The target was a SAM domain-containing protein from Eumetazoa: MASSGSDMSFWIGFFKEAGIPAGDAANYAVTFSDNRITRSMLLDLNKEYLNDMGITILGDVIAILKHSKTVFNQVPE

The starting antibody Fv, with heavy (HC) and light (LC) chains each numbered sequentially, was: VH: DVKLQESGGGLVQPGGSLKLSCAASGFTFSSSSMSWVRQTPEKRLEWVAYIAKDFGRTYYPDTVKGRFTISRDNAKNTLYLQMNSLKEDTAMYYCARVQRLSPYSTVMDVWGAGTTVTVSS VL: DIQMTQSPSSLSASLGGKVTITCKASQDLYDNLAWYQHKPGKGPRLLIHYHSNLAPGIPSRFSGSGSGRDYSFSISNLEPEDIATYYCLQEAAEDTFGGGTKLEIK

Backbone model:
Amino acid sequence: MASSGSDMSFWIGFFKEAGIPAGDAANYAVTFSDNRITRSMLLDLNKEYLNDMGITILGDVIAILKHSKTVFNQVPE
Amino acid sequence: DVKLQESGGGLVQPGGSLKLSCAASGFTFSSSSMSWVRQTPEKRLEWVAYIAKDFGRTYYPDTVKGRFTISRDNAKNTLYLQMNSLKEDTAMYYCARVQRLSPYSTVMDVWGAGTTVTVSS
Amino acid sequence: DIQMTQSPSSLSASLGGKVTITCKASQDLYDNLAWYQHKPGKGPRLLIHYHSNLAPGIPSRFSGSGSGRDYSFSISNLEPEDIATYYCLQEAAEDTFGGGTKLEIK
């Protein structure tokens, strides 16, 4: 499935909330959308998957994984 | 009810320093990211600092990077803006809570009334 | 950085009327655009988020629309309390505001 505006808007917000700089947040959102990462996969993310997608800055990886747990514990759509 | 109240504005000389505070109540402060935004004398709004809820991650626009430092004290429900090397920084400064209002939208939903900083000799 | 062009810079309209304000972005915002009302002595008030969603407590005479790079905001049934300056904000990248629109009621 091709990326949609709603997928991009969700991921941009997600990465900014994780504390990713806004320019990197938009790029990470494209990457997640292109790799068909969905909200249901948040607890399955790990360092290796993020690295495979080119997300290699360790501080970003740690922040994303912590924020993934926070967002997953919210009521899913 | 959610409330934000800025304080610490005043008159400073060019090259001077000032620290602003923003007192928060009515929500779990430690679970929210926060921003500072200023309104210039020309009535333009400019974002100037952001601090995430986790790990104290911060970022700034180039206009203030290296001169301004956003910080928070979650035990005191207080947000800060340390402003150094002041120059063309005269403005009304607002703090704002960054909130997820829907799966697709994270916005500055509640703002304080602002505090004025005037840089003049 | 995403540049935001807001038009017009000022306008004047009659009570009960309708006004429309536009914002154009230098690149796709993916609907990450909000509209704010600002009155002297107060903090900005969120009206619209995610291009068209009303913020809590905002009356339905405020509306937003658009996509991509082109967004519109309208106020219908203008009331005296609508005298304010209005700003768009993009949040698709580093937050940037439109230049503002000062609304006067004649």

All structures and effects on binding were computational predictions rather than measurements.

## Variant 1: HC 99 and LC 32

Serine in place of HC Gln99, with leucine in place of LC Asn32, was predicted to improve binding, and this variant became the current lead. HC 99 made no persistent contact in either form. The leucine kept the contact with target Ser9 and also reached Ile12, while HC Tyr59 gained target Gly19 and Ile20. Added hydrophobic contact plausibly helped, although neither mutation was tested alone.

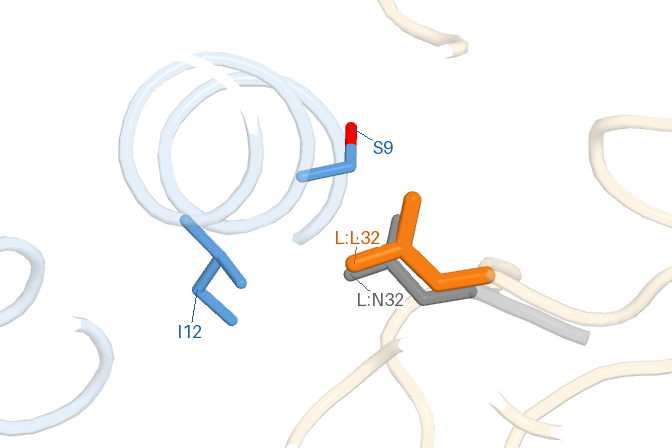
Leucine (orange) in place of LC Asn32 (gray), with target Ser9 and Ile12 (blue). In every panel, a dashed line is a polar contact in that particular model; the description keeps to bonds found in a majority of the models.

## Variant 2: HC 103 and 106

With arginine in place of both HC Pro103 and HC Thr106, predicted affinity was lower. HC Arg103 exchanged target Val75 for Phe10 and a backbone hydrogen bond to Glu77, but lay near Arg39. HC Arg106 pressed against target Gly13 and Glu17, which threonine had only grazed, but also against Lys16. Repulsion between positive charges may have outweighed the new contacts.

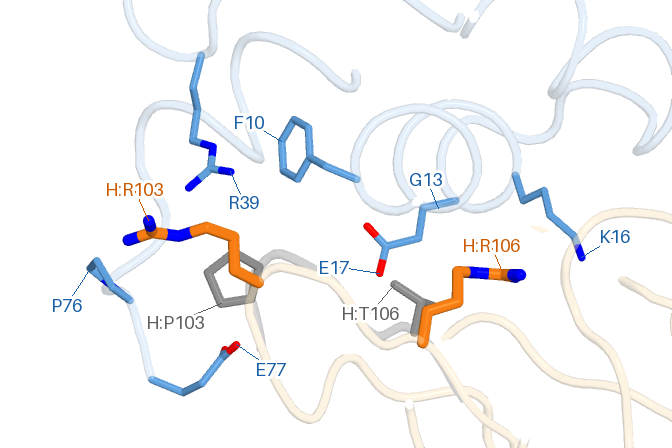
Arginines in place of HC Pro103 and Thr106, with target Phe10, Lys16, Glu17 and Arg39.

## Variant 3: HC 100

Lysine in place of HC Arg100 left predicted binding essentially unchanged and was not adopted. The salt bridge to target Glu17 survived while contact with Val75 disappeared, suggesting that charge mattered most here.

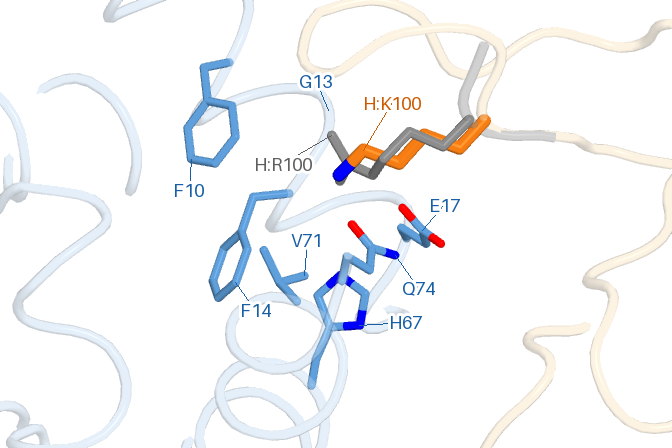
Lysine in place of HC Arg100, with target Gly13, Phe14 and Glu17.

## Variant 4: HC 54 and LC 91

Phenylalanine in place of HC Asp54, with asparagine in place of LC Glu91, was predicted to destabilize the complex severely. LC 91 kept its backbone hydrogen bond to target Lys16. The phenylalanine, however, gave up the salt bridge to target Lys66 and merely brushed Glu17, Ala18 and His67, while HC Phe55 lost target Ile62. Disruption of this CDR-H2 patch seemed the likelier cause.

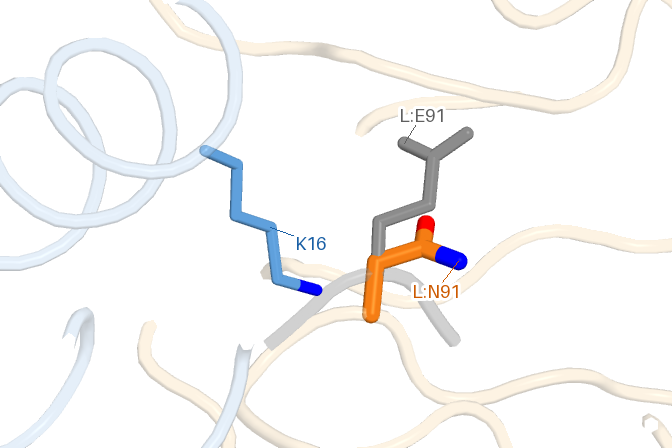
Asparagine in place of LC Glu91, with target Lys16.

## Variant 5: LC 30

Phenylalanine in place of LC Tyr30 performed much like the current lead in silico and was not retained. Both rings rested against target Met8, Ser9 and Ile12, so the hydroxyl appeared dispensable.

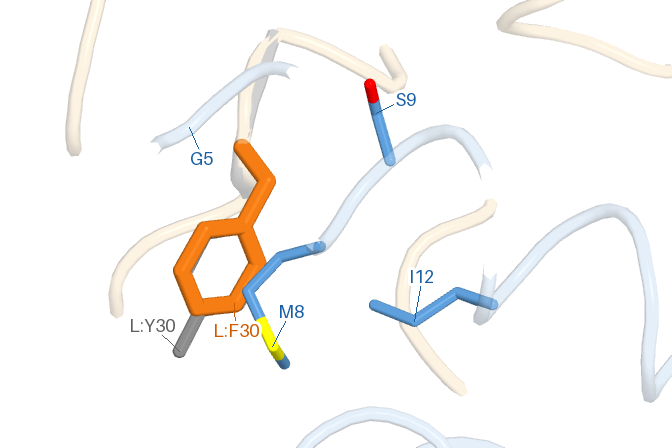
Phenylalanine in place of LC Tyr30, with target Met8, Ser9 and Ile12.

## Variant 6: HC 55, 57 and 104, and LC 30

This variant carried leucine in place of both HC Phe55 and HC Tyr104, serine in place of HC Arg57, and phenylalanine in place of LC Tyr30. Predicted binding was far weaker. The serine lacked arginine's salt bridge to target Asp60 and its hydrogen bonds to the Gly19 and Gly59 backbones. HC Leu55 lost target Ile62, HC Leu104 lost target Arg39, and the bridge from HC Asp54 to target Lys66 broke. As the LC mutation had been neutral alone, the smaller HC side chains were probably responsible.

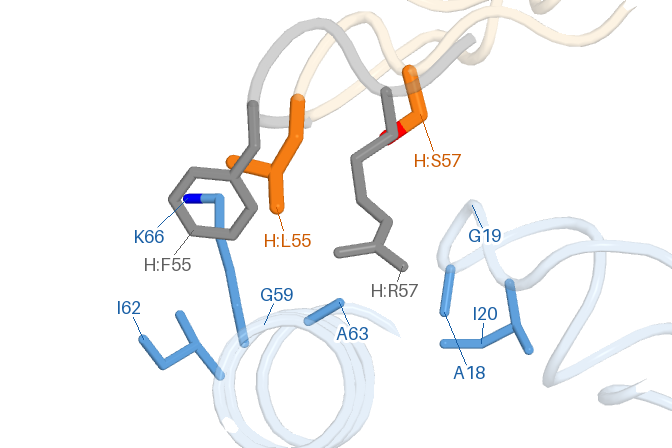
Serine in place of HC Arg57 and leucine in place of HC Phe55, with target Gly19, Gly59, Ile62, Ala63 and Lys66.

## Variant 7: HC 103 and LC 32

Leucine in place of HC Pro103, with glutamine in place of LC Leu32, underperformed in silico. HC 103 shifted from target Val75 to Phe10, and LC 32 retained target Ile12 but not Ser9. HC Tyr50 and Arg57 also lost hydrogen bonds to the target backbone at Lys16 and Gly19, which new contacts with target Glu17 apparently did not offset.

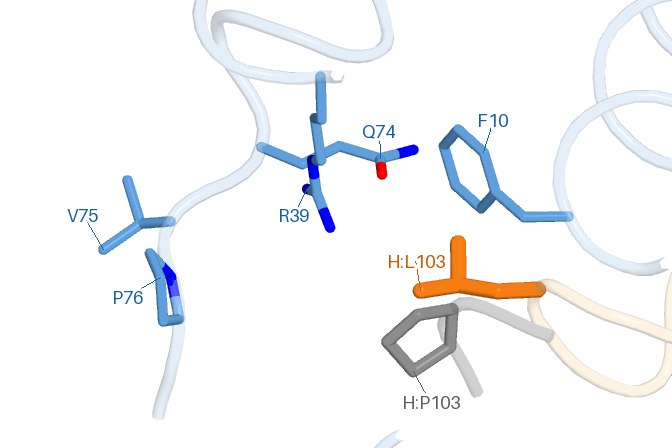
Leucine in place of HC Pro103, with target Phe10, Arg39 and Val75.

## Variant 8: HC 55 and 104, and LC 50 and 95

Methionine in place of HC Phe55, phenylalanine in place of HC Tyr104, aspartate in place of LC Tyr50 and tyrosine in place of LC Asp95 were together predicted to impair binding greatly. Methionine preserved the contacts with target Ile62, Ala63 and Lys66. However, HC 104 and LC 50 lost their hydrogen bonds to target Arg39 and Ser9, and LC 95 and HC Asp54 their salt bridges to target Lys16 and Lys66. These polar losses were a likely cause, though their shares could not be separated.

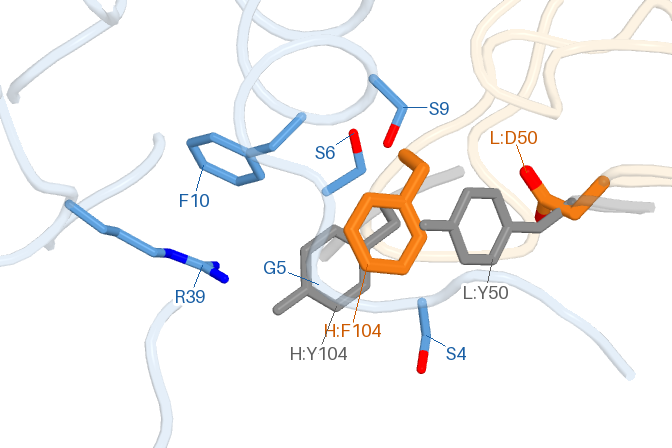
Phenylalanine in place of HC Tyr104 and aspartate in place of LC Tyr50, with target Ser6, Ser9, Phe10 and Arg39.

## Variant 9: HC 54

With tryptophan in place of HC Asp54, predicted affinity was lower. The indole touched target Ala18, Lys66, His67 and Thr70 and took over the His67 hydrogen bond from HC Lys53. Broader contact apparently could not replace the salt bridge to target Lys66.

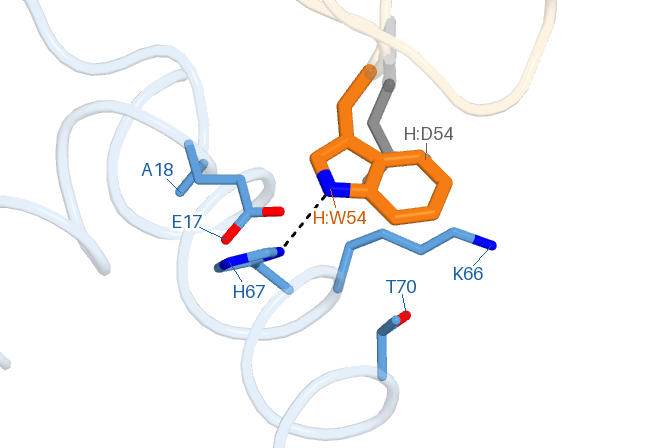
Tryptophan in place of HC Asp54, with target Ala18, Lys66, His67 and Thr70.

## Variant 10: HC 54

Tyrosine in place of HC Asp54 was predicted to destabilize the complex. It formed hydrogen bonds to target His67 and Thr70, but the Lys66 salt bridge vanished and HC Arg57 no longer lay against target Gly19 and Ala63. This second single mutation strengthened the case for an acid opposite the lysine.

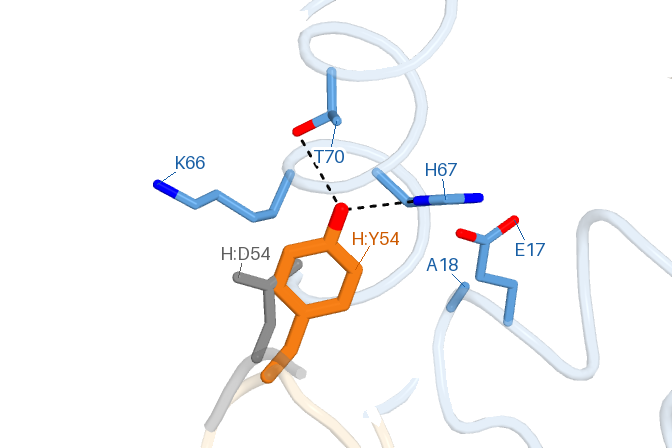
Tyrosine in place of HC Asp54, with target Lys66, His67 and Thr70.

## Variant 11: HC 54 and 103

Glycine in place of HC Asp54, with isoleucine in place of HC Pro103, gave weaker predicted binding. Glycine made no lasting contact, and isoleucine met target Phe10 instead of Val75. HC Tyr50, Lys53 and Arg57 also lost hydrogen bonds. The missing salt bridge to target Lys66 was again a plausible contributor, this time without added bulk at HC 54.

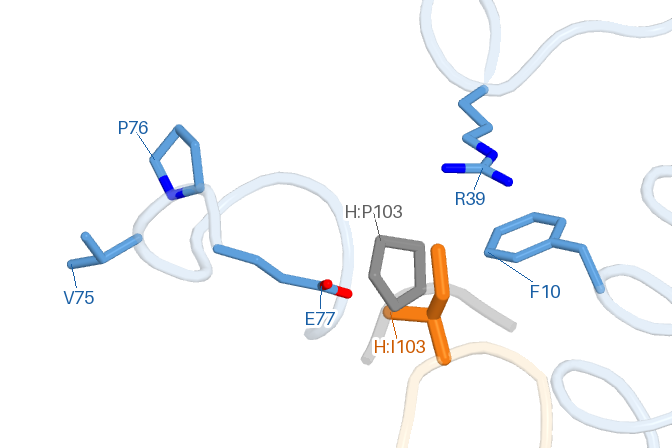
Isoleucine in place of HC Pro103, with target Phe10, Arg39 and Val75.

## Variant 12: HC 106

Valine in place of HC Thr106 outperformed the current lead in silico and was carried forward. Valine sat against target Gly13 and Glu17, which threonine had scarcely reached, and HC Tyr50 gained a hydrogen bond to the target Glu17 backbone. Since the mutation swapped a hydroxyl for a methyl with little change in size, this helical surface seemed to suit a compact nonpolar residue.

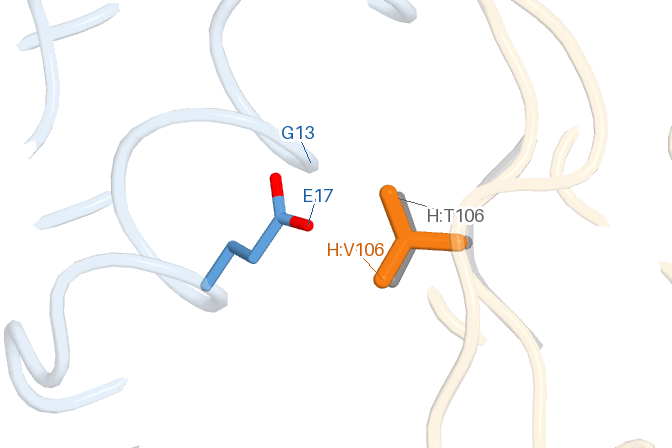
Valine in place of HC Thr106, with target Gly13 and Glu17.

## Variant 13: HC 53 and LC 91

Tyrosine in place of HC Lys53, with threonine in place of LC Glu91, made little difference to predicted affinity, and the current lead stood. Tyrosine kept the hydrogen bond to target His67 and added one to Thr70, without evident benefit. LC 91 still engaged target Lys16 through its own backbone, which may explain its tolerance of a different side chain.

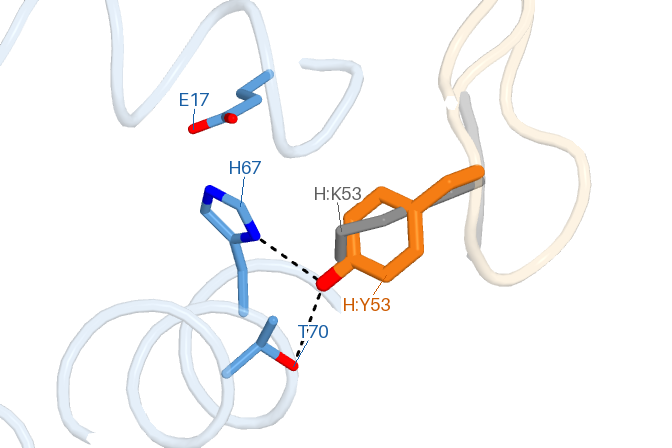
Tyrosine in place of HC Lys53, with target Glu17, His67 and Thr70.

## Variant 14: HC 57

Tyrosine in place of HC Arg57 was predicted to impair binding sharply. The ring still reached target Gly19 and bonded to the Gly59 and Asp60 backbones, but the Asp60 salt bridge, Gly19 hydrogen bond and Ala63 contact were gone. Nearby CDR-H2 residues lost contacts too. Arginine's combination of positive charge and multiple hydrogen-bond donors appeared hard to replace.

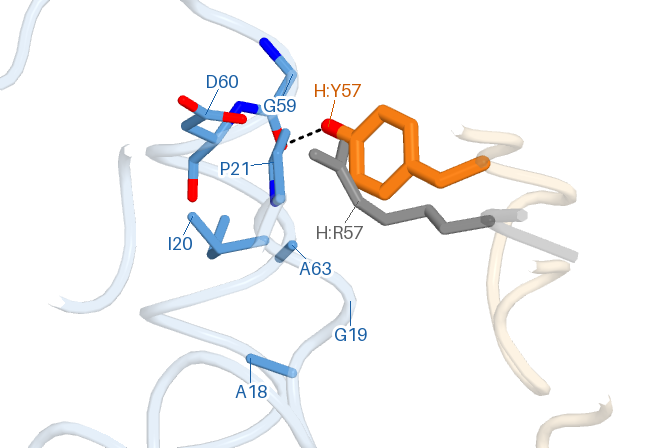
Tyrosine in place of HC Arg57, with target Gly19, Gly59, Asp60 and Ala63.

## Variant 15: HC 53 and 103, and LC 91 and 93

This variant combined leucine in place of HC Lys53, glutamate in place of HC Pro103, threonine in place of LC Glu91 and glycine in place of LC Ala93. Predicted binding was stronger, and it became the current lead. HC 53 lost its hydrogen bond to target His67, while HC 103 moved from target Val75 to Phe10, near the similarly charged Glu77. Both LC positions kept their backbone bonds to target Lys16, and HC Arg57 gained one to the backbone of target Ala18. These mixed changes did not clearly explain the gain, and no single mutation could be credited.

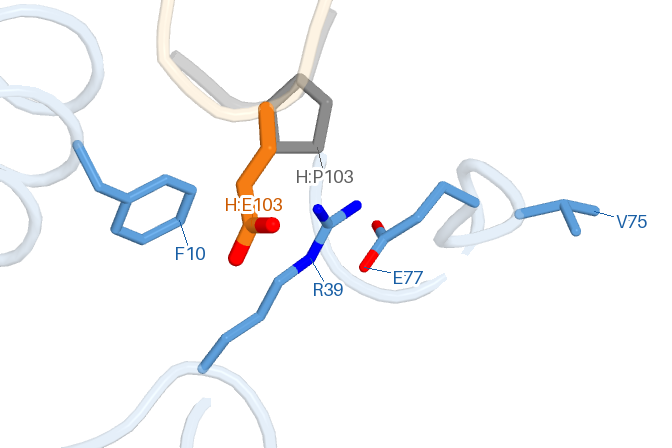
Glutamate in place of HC Pro103, with target Phe10, Arg39, Val75 and Glu77.

## Variant 16: HC 54, 103 and 104, and LC 53

Tyrosine in place of HC Asp54, proline in place of HC Glu103, aspartate in place of HC Tyr104 and threonine in place of LC Asn53 left predicted binding about level, and none was kept. HC 54 traded its salt bridge to target Lys66 for hydrogen bonds to His67 and Thr70, and the proline contacted target Arg39 and Val75 instead of Phe10. HC Asp104 lost target Ser6 but bonded to Ser9 and the Phe10 backbone, while LC 53 remained without stable contact. The accompanying mutations or the altered lead may have offset the cost that HC Tyr54 had shown alone.

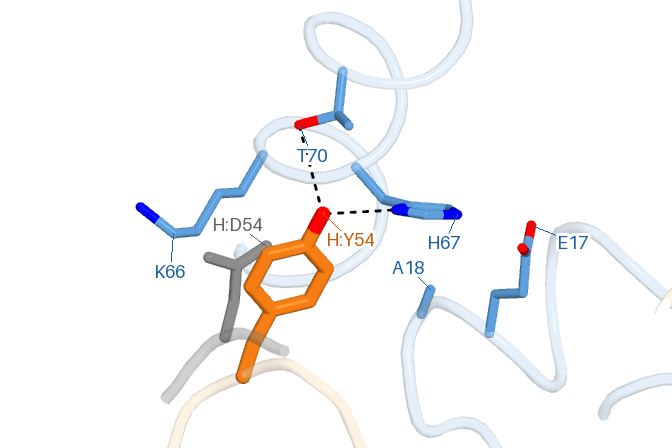
Tyrosine in place of HC Asp54, with target Ala18, Lys66, His67 and Thr70.

## What the predictions favored

Variant 15, which inherited the mutations of variants 1 and 12, was the best design, with far higher predicted affinity than the start and a confidently modelled interface: VH: DVKLQESGGGLVQPGGSLKLSCAASGFTFSSSSMSWVRQTPEKRLEWVAYIALDFGRTYYPDTVKGRFTISRDNAKNTLYLQMNSLKEDTAMYYCARVSRLSEYSVVMDVWGAGTTVTVSS VL: DIQMTQSPSSLSASLGGKVTITCKASQDLYDLLAWYQHKPGKGPRLLIHYHSNLAPGIPSRFSGSGSGRDYSFSISNLEPEDIATYYCLQTAGEDTFGGGTKLEIK

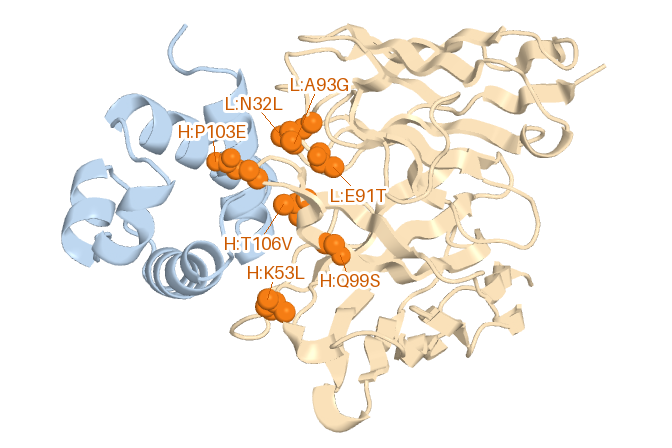
The final complex, with the target pale blue, the binder pale orange and side chains differing from the start as orange spheres.

The predictions favored a binder that paired with the target's charges. The clearest cases were arginine at HC 57, facing target Asp60 and nearby backbone, and aspartate at HC 54, facing target Lys66. Either arginine or lysine served at HC 100 opposite target Glu17. LC Asp95 paired with target Lys16, although its contribution was never isolated.

Around these pairs, the favored design placed valine at HC 106 against target Gly13 and Glu17, and leucine at LC 32 and an aromatic ring at LC 30 against target Ile12. HC Phe55, Tyr59 and Tyr104 covered the target around Ile62, Pro21 and Phe10, respectively, and HC Tyr50 bonded to the target backbone. HC 53 tolerated varied side chains, and LC 91 and 93, which acted through their backbones, also accepted substitution.

The predictions generally disfavored trading a salt bridge for aromatic bulk, even when contact broadened. They also argued against shrinking several central side chains together, and against introducing arginines beside target Lys16 and Arg39.